# A minibinder around a loop tyrosine of a peptidase M23 protein

Let us begin with a tyrosine. It sat on a loop of our target, a peptidase M23 domain-containing protein from Streptomycetaceae, and two helices of an 83-residue minibinder gathered around it. Nobody measured binding here; all structures and outcomes were computed predictions.

The target: MYRTLLLALTAAATWPVLPPTVIHPWAPPATPYGPGHRGIDLAAPPGTPVRAAAAGRVTFAGQVAGQGVLTITLPGTASPPLRTTYEPVRALVKEGSDVTAGQIVATAADTPSHCPDGCLHWGLLRGDIYLNPLLLLHRQAPSRLLPVVGVVEPG

The starting binder: MEKVLKKIEKRIKKKFGAEMLDVPNYKWIIKDIREKNMSLEEQLKFLKEIKEENKGGKFQGEPGGFLVYGVKQMIKVVEKALQ

Modelled complex:
Amino acid sequence: MYRTLLLALTAAATWPVLPPTVIHPWAPPATPYGPGHRGIDLAAPPGTPVRAAAAGRVTFAGQVAGQGVLTITLPGTASPPLRTTYEPVRALVKEGSDVTAGQIVATAADTPSHCPDGCLHWGLLRGDIYLNPLLLLHRQAPSRLLPVVGVVEPG
Amino acid sequence: MEKVLKKIEKRIKKKFGAEMLDVPNYKWIIKDIREKNMSLEEQLKFLKEIKEENKGGKFQGEPGGFLVYGVKQMIKVVEKALQ
Repeated sequence: MYRTLLLALTAAATWPVLPPTVIHPWAPPATPYGPGHRGIDLAAPPGTPVRAAAAGRVTFAGQVAGQGVLTITLPGTASPPLRTTYEPVRALVKEGSDVTAGQIVATAADTPSHCPDGCLHWGLLRGDIYLNPLLLLHRQAPSRLLPVVGVVEPG
Repeated sequence: MEKVLKKIEKRIKKKFGAEMLDVPNYKWIIKDIREKNMSLEEQLKFLKEIKEENKGGKFQGEPGGFLVYGVKQMIKVVEKALQ
């Protein structure tokens, strides 16, 4: 069965933290609810500038259990459009804002942290499928399609 | 059962903003509860098992923190319904 997703990434993309240091890599769980890592943790002491990885619109900027979360929806990237997420952050932009790739959109926040020196968790989703955020960093020539291998939906 | 599931959905949407469907783990949990026609006691056991399975791992609280935090919210809704 065809499992490769058609992903057109025509805009510039960047790491959300520079320089990038991966503390915890993408490690998808074996089961939908099992332990795993549904994103990438980047070293980011509190206050570290957090950049939009790609151009898009802020579709969530708020608090969840005392932790700031920022979600940017990337129009024209997939169906439904890809969403990229950043936590824990202190947002510098509001829901409804348009942002460009590399734009500073938040600063890394302190809590909760699973890294002694602070981390940014960077996520990527298409609908209810978690994807490796490193897919955003692959640039696609207009005449070619980049295969996407993500977390397979449960059952 | 549908009354409690609606409360769970409302609680999760409140915590994650306007689109609960953008948090797949909670969507999947609600789907499993519904499809397996779980009693309230079965729901509580299921949710506590998910919470325990993710305890102590280095990935707890990643959006993984959202998984555990959301499951804790679901547990609160189900516990209240059992009172």

That tyrosine was target Tyr33. The binder's Trp28, Ile29, Phe46 and Ile50 enclosed it, while Asp32 and Asn54 supplied hydrogen bonds. A binder loop, including Phe59 and Glu62, lay along target His37 and Arg38. Each variant was built on the running best, initially this design.

## G61L

Gly61, in that binder loop, only grazed target His114. If G61L was made, binding was likely to be comparable, and the start remained the running best. Leucine reached target Gln67 while binder Phe59 left target His24, perhaps an even trade.

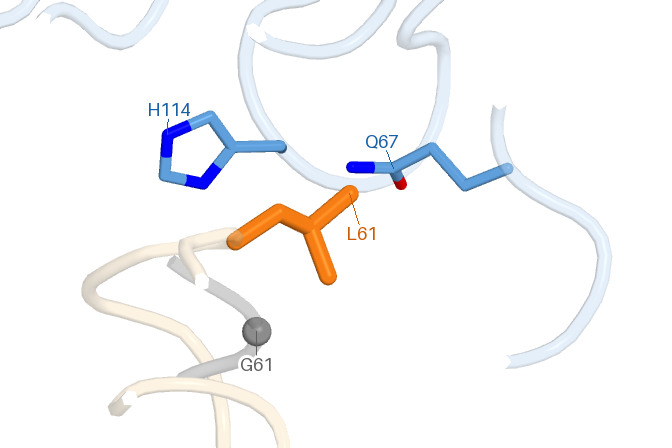
G61L near target Gln67 and His114, with the old side chain gray, the new one orange and target residues blue. Only one of the repeated predictions is pictured each time, with dashes for its possible hydrogen bonds; the description keeps to bonds found in a majority of the models.

## W28M

Binder Trp28 spread across target Pro32, Tyr33, Asp128, Tyr130 and Pro154. With W28M in place, the target was predicted to be engaged about as well as by the running best, so tryptophan stayed. Methionine kept only the packing and backbone hydrogen bond with Tyr33, suggesting that these mattered most here.

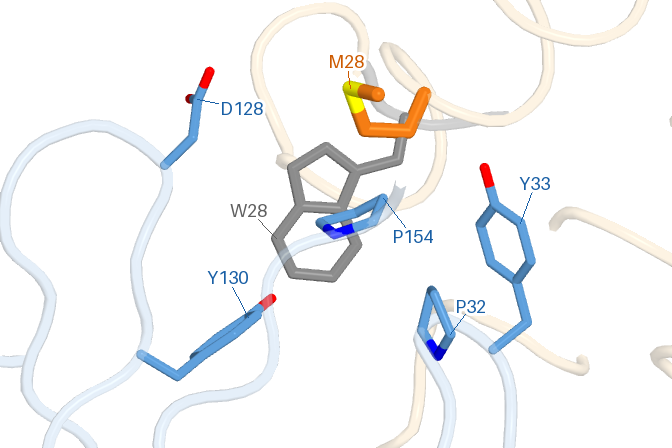
W28M among target Pro32, Tyr33, Asp128, Tyr130 and Pro154.

## K15N, I29H, F59E and F66L

Binder Lys15 had no steady partner, Ile29 touched target Tyr33, Phe59 lay against His37 and its surroundings, and Phe66 met Val64 and Glu87. It seemed that these substitutions, placed in the running best, were highly unfavorable to predicted binding. No reliable arrangement emerged. Putting polar groups at two hydrophobic contacts may have hurt, but we cannot single out a culprit.

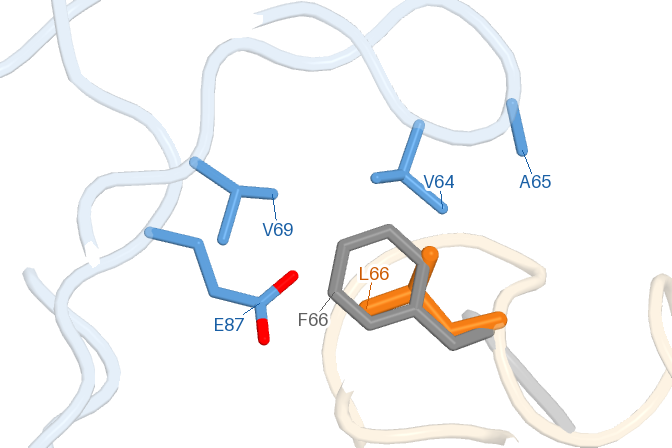
F66L near target Val64, Ala65, Val69 and Glu87.

## I29V

Binder Ile29 held target Tyr33 through packing and a backbone hydrogen bond. If I29V was made, binding was likely to be far better, and this became the running best. Valine kept both contacts, while the binder shifted and its Glu19 reached target Val64. One carbon fewer may have eased the fit in this setting.

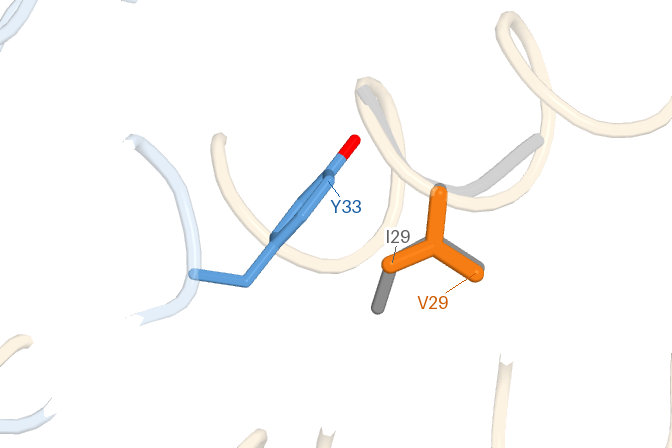
I29V beside target Tyr33.

## Q60Y

Gln60, in the binder loop, rested on target His114. With Q60Y in place, modelled engagement was far worse than for the running best. Tyrosine still met His114, but binder Glu19 lost target Val64. Possibly the bulky ring disturbed how the binder sat.

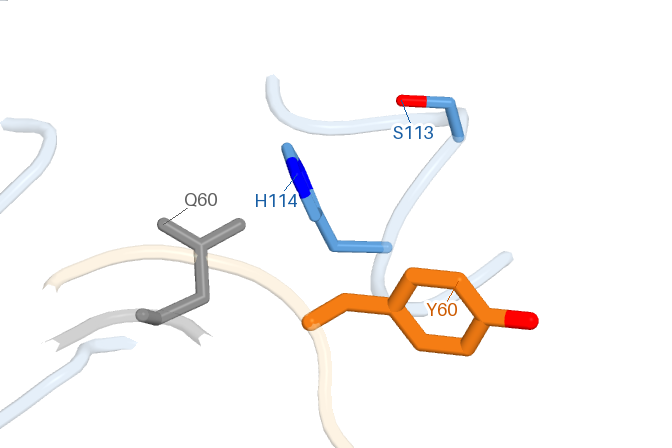
Q60Y near target Ser113 and His114, with the old binder laid onto the new pose.

## P24S

Pro24, in the binder's third helix, nestled against target Leu125, Asp128 and Tyr130. P24S seemed strongly unfavorable to predicted binding. The binder could no longer be placed with confidence. Proline's ring probably offered a rigid, nonpolar surface that serine lacked.

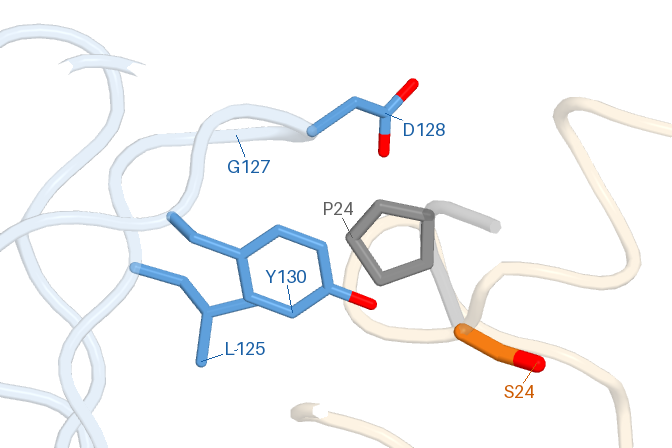
P24S laid onto the earlier pose, near target Leu125, Asp128 and Tyr130.

## D22E

Asp22, in the binder's second helix, just brushed target Arg83. If D22E was made, binding was expected to improve, and the substitution was carried forward. Glutamate had no steady partner, although binder Trp28 gained target Val151 and Glu153, and binder Lys31 also reached Glu153. The benefit was presumably indirect.

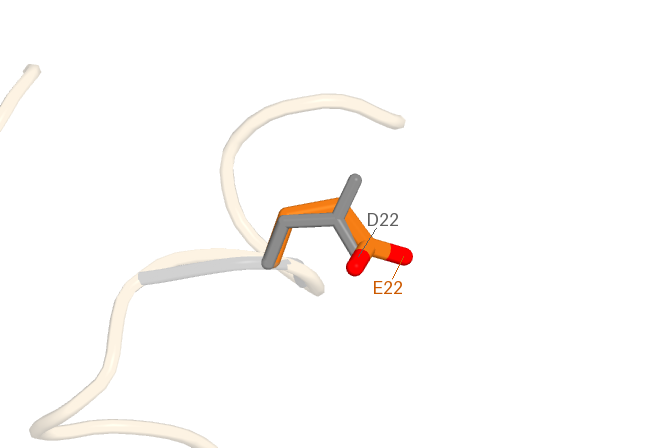
D22E, with no target residue close enough to draw.

## V29I

Binder Val29 leaned on target Tyr33 and hydrogen-bonded to it through the backbone. With V29I in place, predicted engagement fell far below the running best. Both contacts survived, but binder Gly64 lost a backbone hydrogen bond to target Glu87, and binder Lys58 left target His114. The extra bulk apparently acted at a distance.

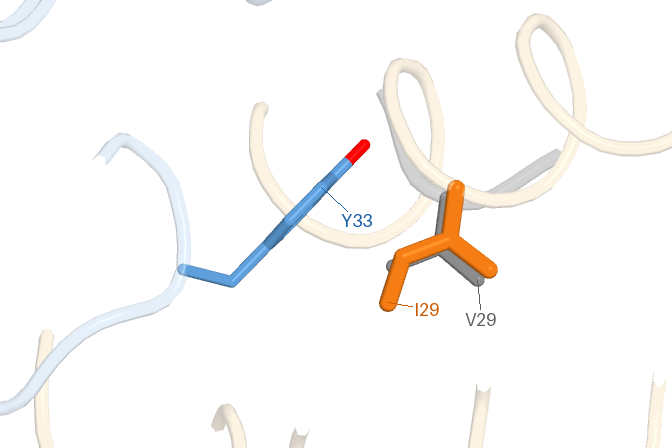
V29I beside target Tyr33.

## F16M

Now consider the binder's first helix, where Phe16 lay against target Ala65, their backbones hydrogen-bonded. F16M appeared highly unfavorable to computed binding. Methionine preserved both contacts, yet the binder shifted and its Glu19 lost target Val64. A flexible chain may have braced this region less well than a ring.

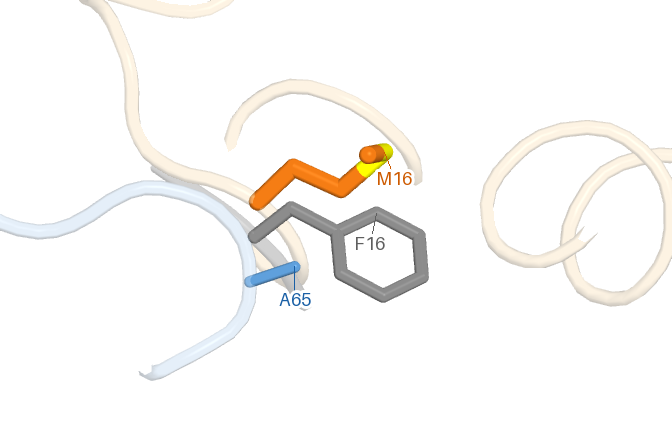
F16M beside target Ala65.

## F16L

What about leucine for that same phenylalanine against target Ala65? If F16L was made, binding was likely to be much poorer. Leucine lost both the packing and the hydrogen bond, merely skimming target Val64. Hydrophobicity alone was apparently not enough.

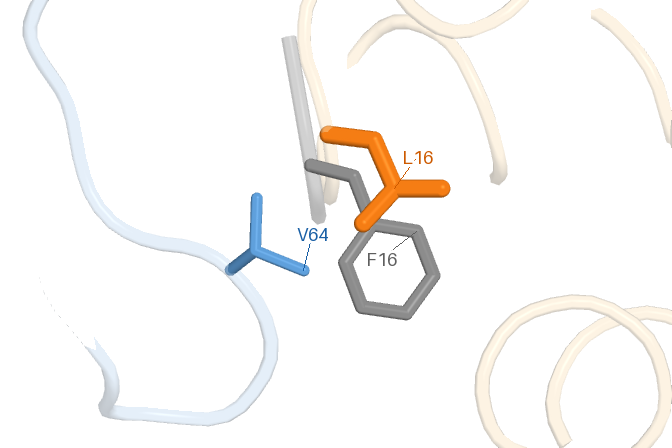
F16L near target Val64, with the old binder laid onto the new pose.

## Q60D

In the running best, the backbone of binder Gln60 hydrogen-bonded to target Arg38. With Q60D in place, the target was predicted to be engaged less well. Aspartate lost that bond and only grazed target Arg38 and His121. Loop geometry may have counted for more than a negative charge near arginine.

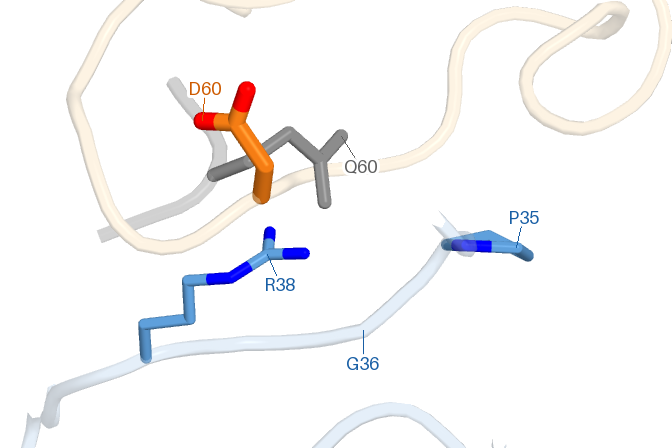
Q60D near target Pro35, Gly36 and Arg38.

## V23N, V29I, F59Y and G61L

Binder Val23 brushed target Tyr130, Val29 held Tyr33, Phe59 now rested on His114, and Gly61 made glancing contacts around Arg38 and His121. Together, these substitutions seemed favorable to predicted binding, and all four entered the running best.

Binder Tyr59 covered target His24, Ala27, Gly36 and His37, as phenylalanine had at the start. Ile29 kept its hold on Tyr33, while Asn23 and Leu61 made only faint contact. Notice that isoleucine, costly alone, was accommodated in this company, though we cannot say which substitution deserved credit.

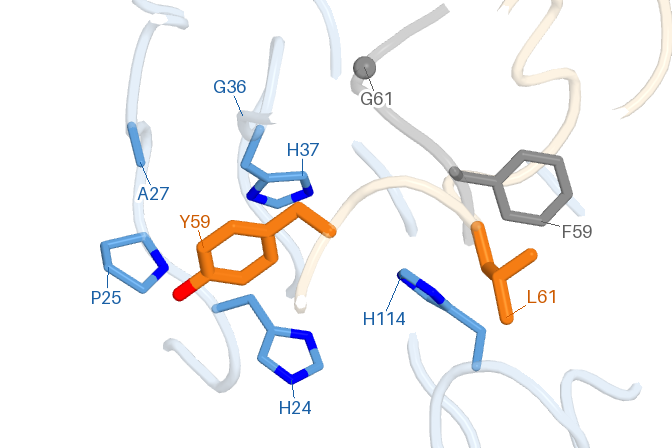
F59Y and G61L near target His24, Ala27, Gly36, His37 and His114, with the old binder laid onto the new pose.

## I29W, I50L, N54Y and E62H

Binder Ile29, Ile50 and Asn54 all met target Tyr33, while Glu62 touched target His37 and His121 and hydrogen-bonded to the Arg38 backbone. If these substitutions were made, binding was likely to be far poorer. No dependable complex resulted. Two large new rings may have crowded Tyr33, although their effects were not isolated.

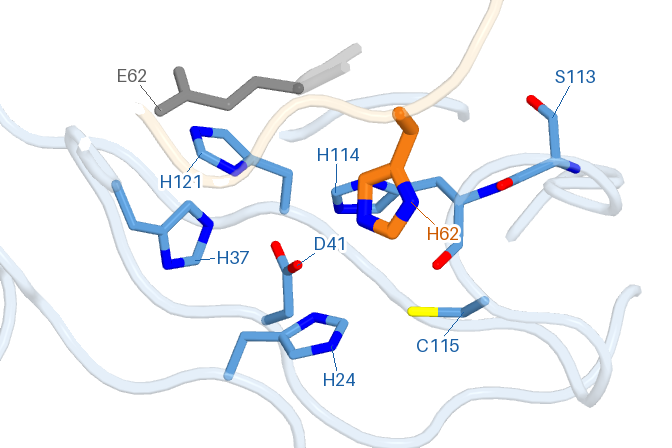
E62H laid onto the earlier pose, near target His24, His37, Asp41, His114 and His121.

## M20R, N25V, K27R and E62N

Binder Met20 touched target Val64, Asn25 hovered near Tyr33 and Tyr130, Lys27 formed a salt bridge with Asp128, and Glu62 bonded to Arg38. With this set in place, modelled engagement was far worse than for the running best. The binder shifted. Its Arg27 kept the bridge and Val25 met both tyrosines, but Arg20 scarcely reached Val64 and Asn62 lost the Arg38 bond. Charge beside a nonpolar patch was one possible cause.

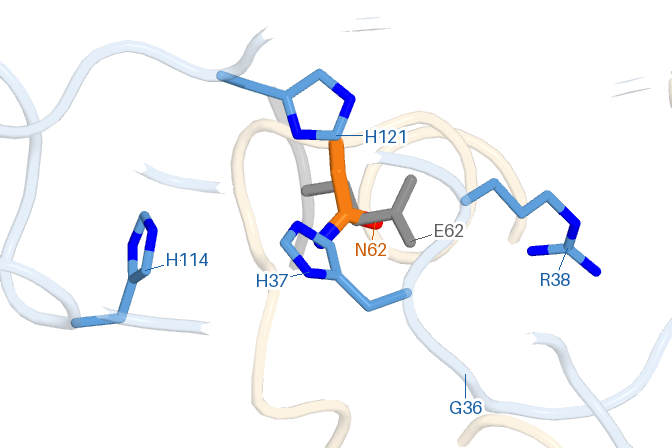
E62N near target His37, Arg38, His114 and His121.

## N54F

Asn54, in the binder's fourth helix, hydrogen-bonded to the backbone of target Tyr33 and touched Pro35. N54F seemed unfavorable to predicted binding. Phenylalanine settled against target Gly34 and Pro35, but that packing probably did not repay the lost hydrogen bond.

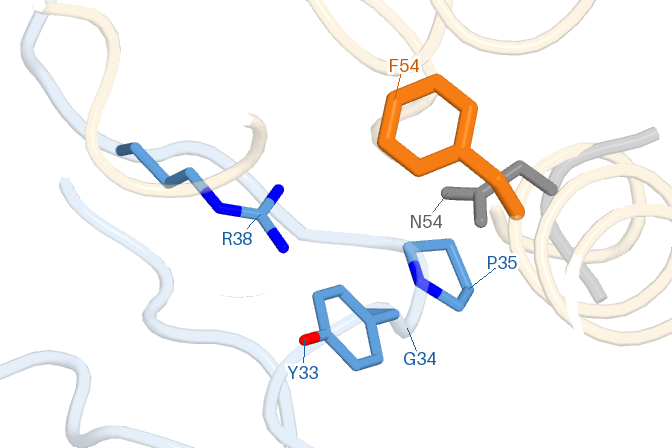
N54F near target Tyr33, Gly34, Pro35 and Arg38.

## F16G, N23F, D32I and F46W

Binder Phe16 held target Ala65, Asn23 skimmed Tyr130, Asp32 hydrogen-bonded to Tyr33, and Phe46 pressed against it. If all four were replaced, binding was expected to be much poorer. Gly16 kept only its backbone bond, and Phe23 made faint contacts. Ile32 and Trp46 touched Tyr33, but the Asp32 bond vanished and binder Trp28 let go of that tyrosine. Any of these losses could have contributed.

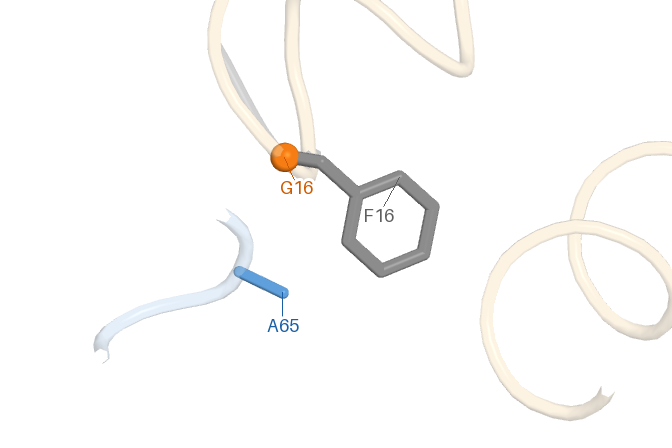
F16G beside target Ala65.

## F16Y

Here binder Phe16, against target Ala65, received a hydroxyl group. With F16Y in place, predicted engagement roughly matched the running best, which stayed unchanged. Tyrosine retained the packing and backbone bond, supporting the idea that this position favored an aromatic ring.

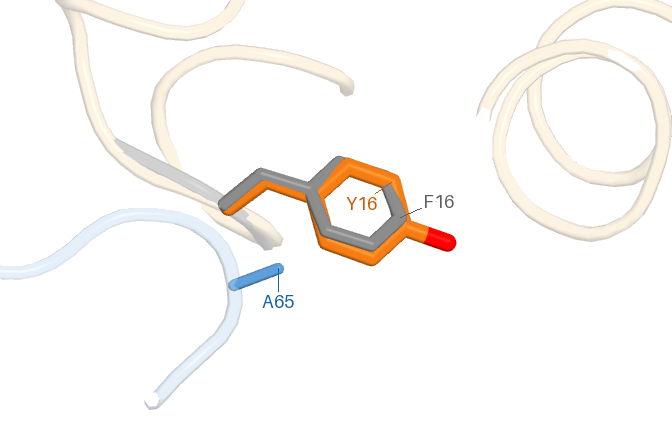
F16Y beside target Ala65.

## E62S

Binder Glu62 lay against target His37 and His121 and bonded to the Arg38 backbone. E62S seemed inconsequential for predicted binding, so glutamate stayed. Serine hydrogen-bonded to target Glu87 and, through its backbone, to His121. One polar network apparently stood in for another.

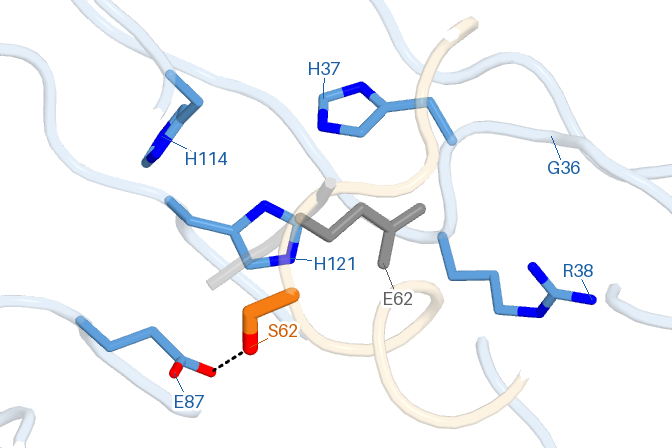
E62S near target His37, Arg38, Glu87 and His121.

## N23I

Asn23, just before the binder's third helix, hardly touched target Tyr130. If N23I was made, binding was likely to be far poorer. Isoleucine made little contact itself, but binder Trp28 lost its packing and hydrogen bond with target Asp128, meeting Tyr130, Val151 and Val152 instead. Position 23 may have helped orient the neighboring helix.

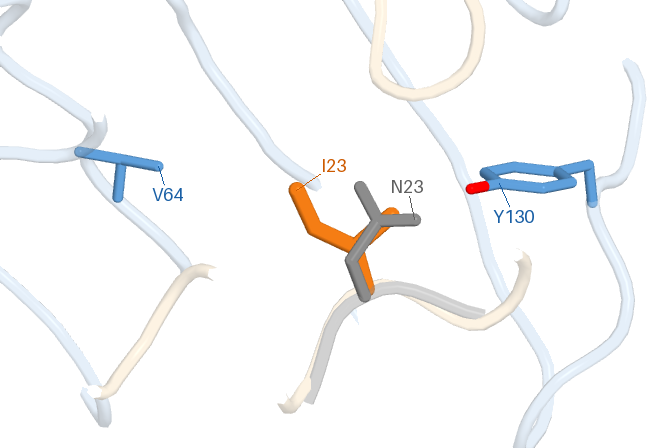
N23I near target Val64 and Tyr130.

## What this target wants

The best design overall carried D22E, V23N, F59Y and G61L, with position 29 back at isoleucine. Its interface was confidently modelled, and its predicted binding was far better than the start's.

Its sequence: MEKVLKKIEKRIKKKFGAEMLENPNYKWIIKDIREKNMSLEEQLKFLKEIKEENKGGKYQLEPGGFLVYGVKQMIKVVEKALQ

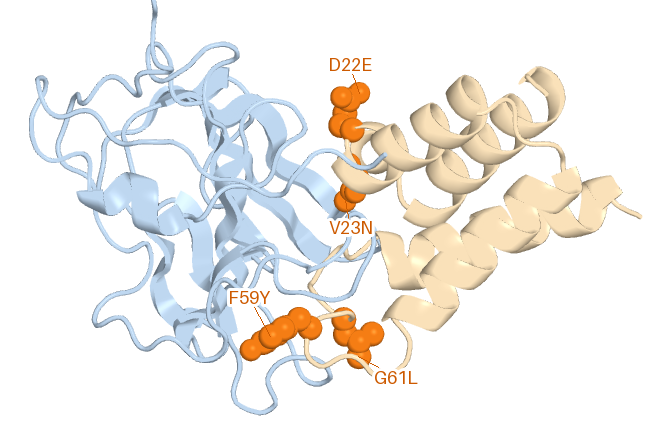
The final complex, with the target pale blue, the binder pale orange and side chains differing from the start as orange spheres.

So what did the predictions favor? At the center was a snug enclosure for target Tyr33: nonpolar binder residues at 28, 29, 46 and 50, with hydrogen bonds from Asp32 and Asn54. Position 28 accepted tryptophan or methionine. At 29, valine beat isoleucine in both direct comparisons, although the best design accommodated isoleucine.

Around that center, the predictions favored binder Pro24 against target Leu125 and Tyr130, and an aromatic ring at 16 against target Ala65. In the binder loop, the best design had an aromatic residue at 59 and glutamine at 60, while 62 could hydrogen-bond through either glutamate or serine.

They argued against serine at 24, nonaromatic residues at 16, phenylalanine at 54, and tyrosine or aspartate at 60. And remember the binder's margins: glutamate was preferred to aspartate at 22, and asparagine to isoleucine at 23, though neither position made much contact with the target.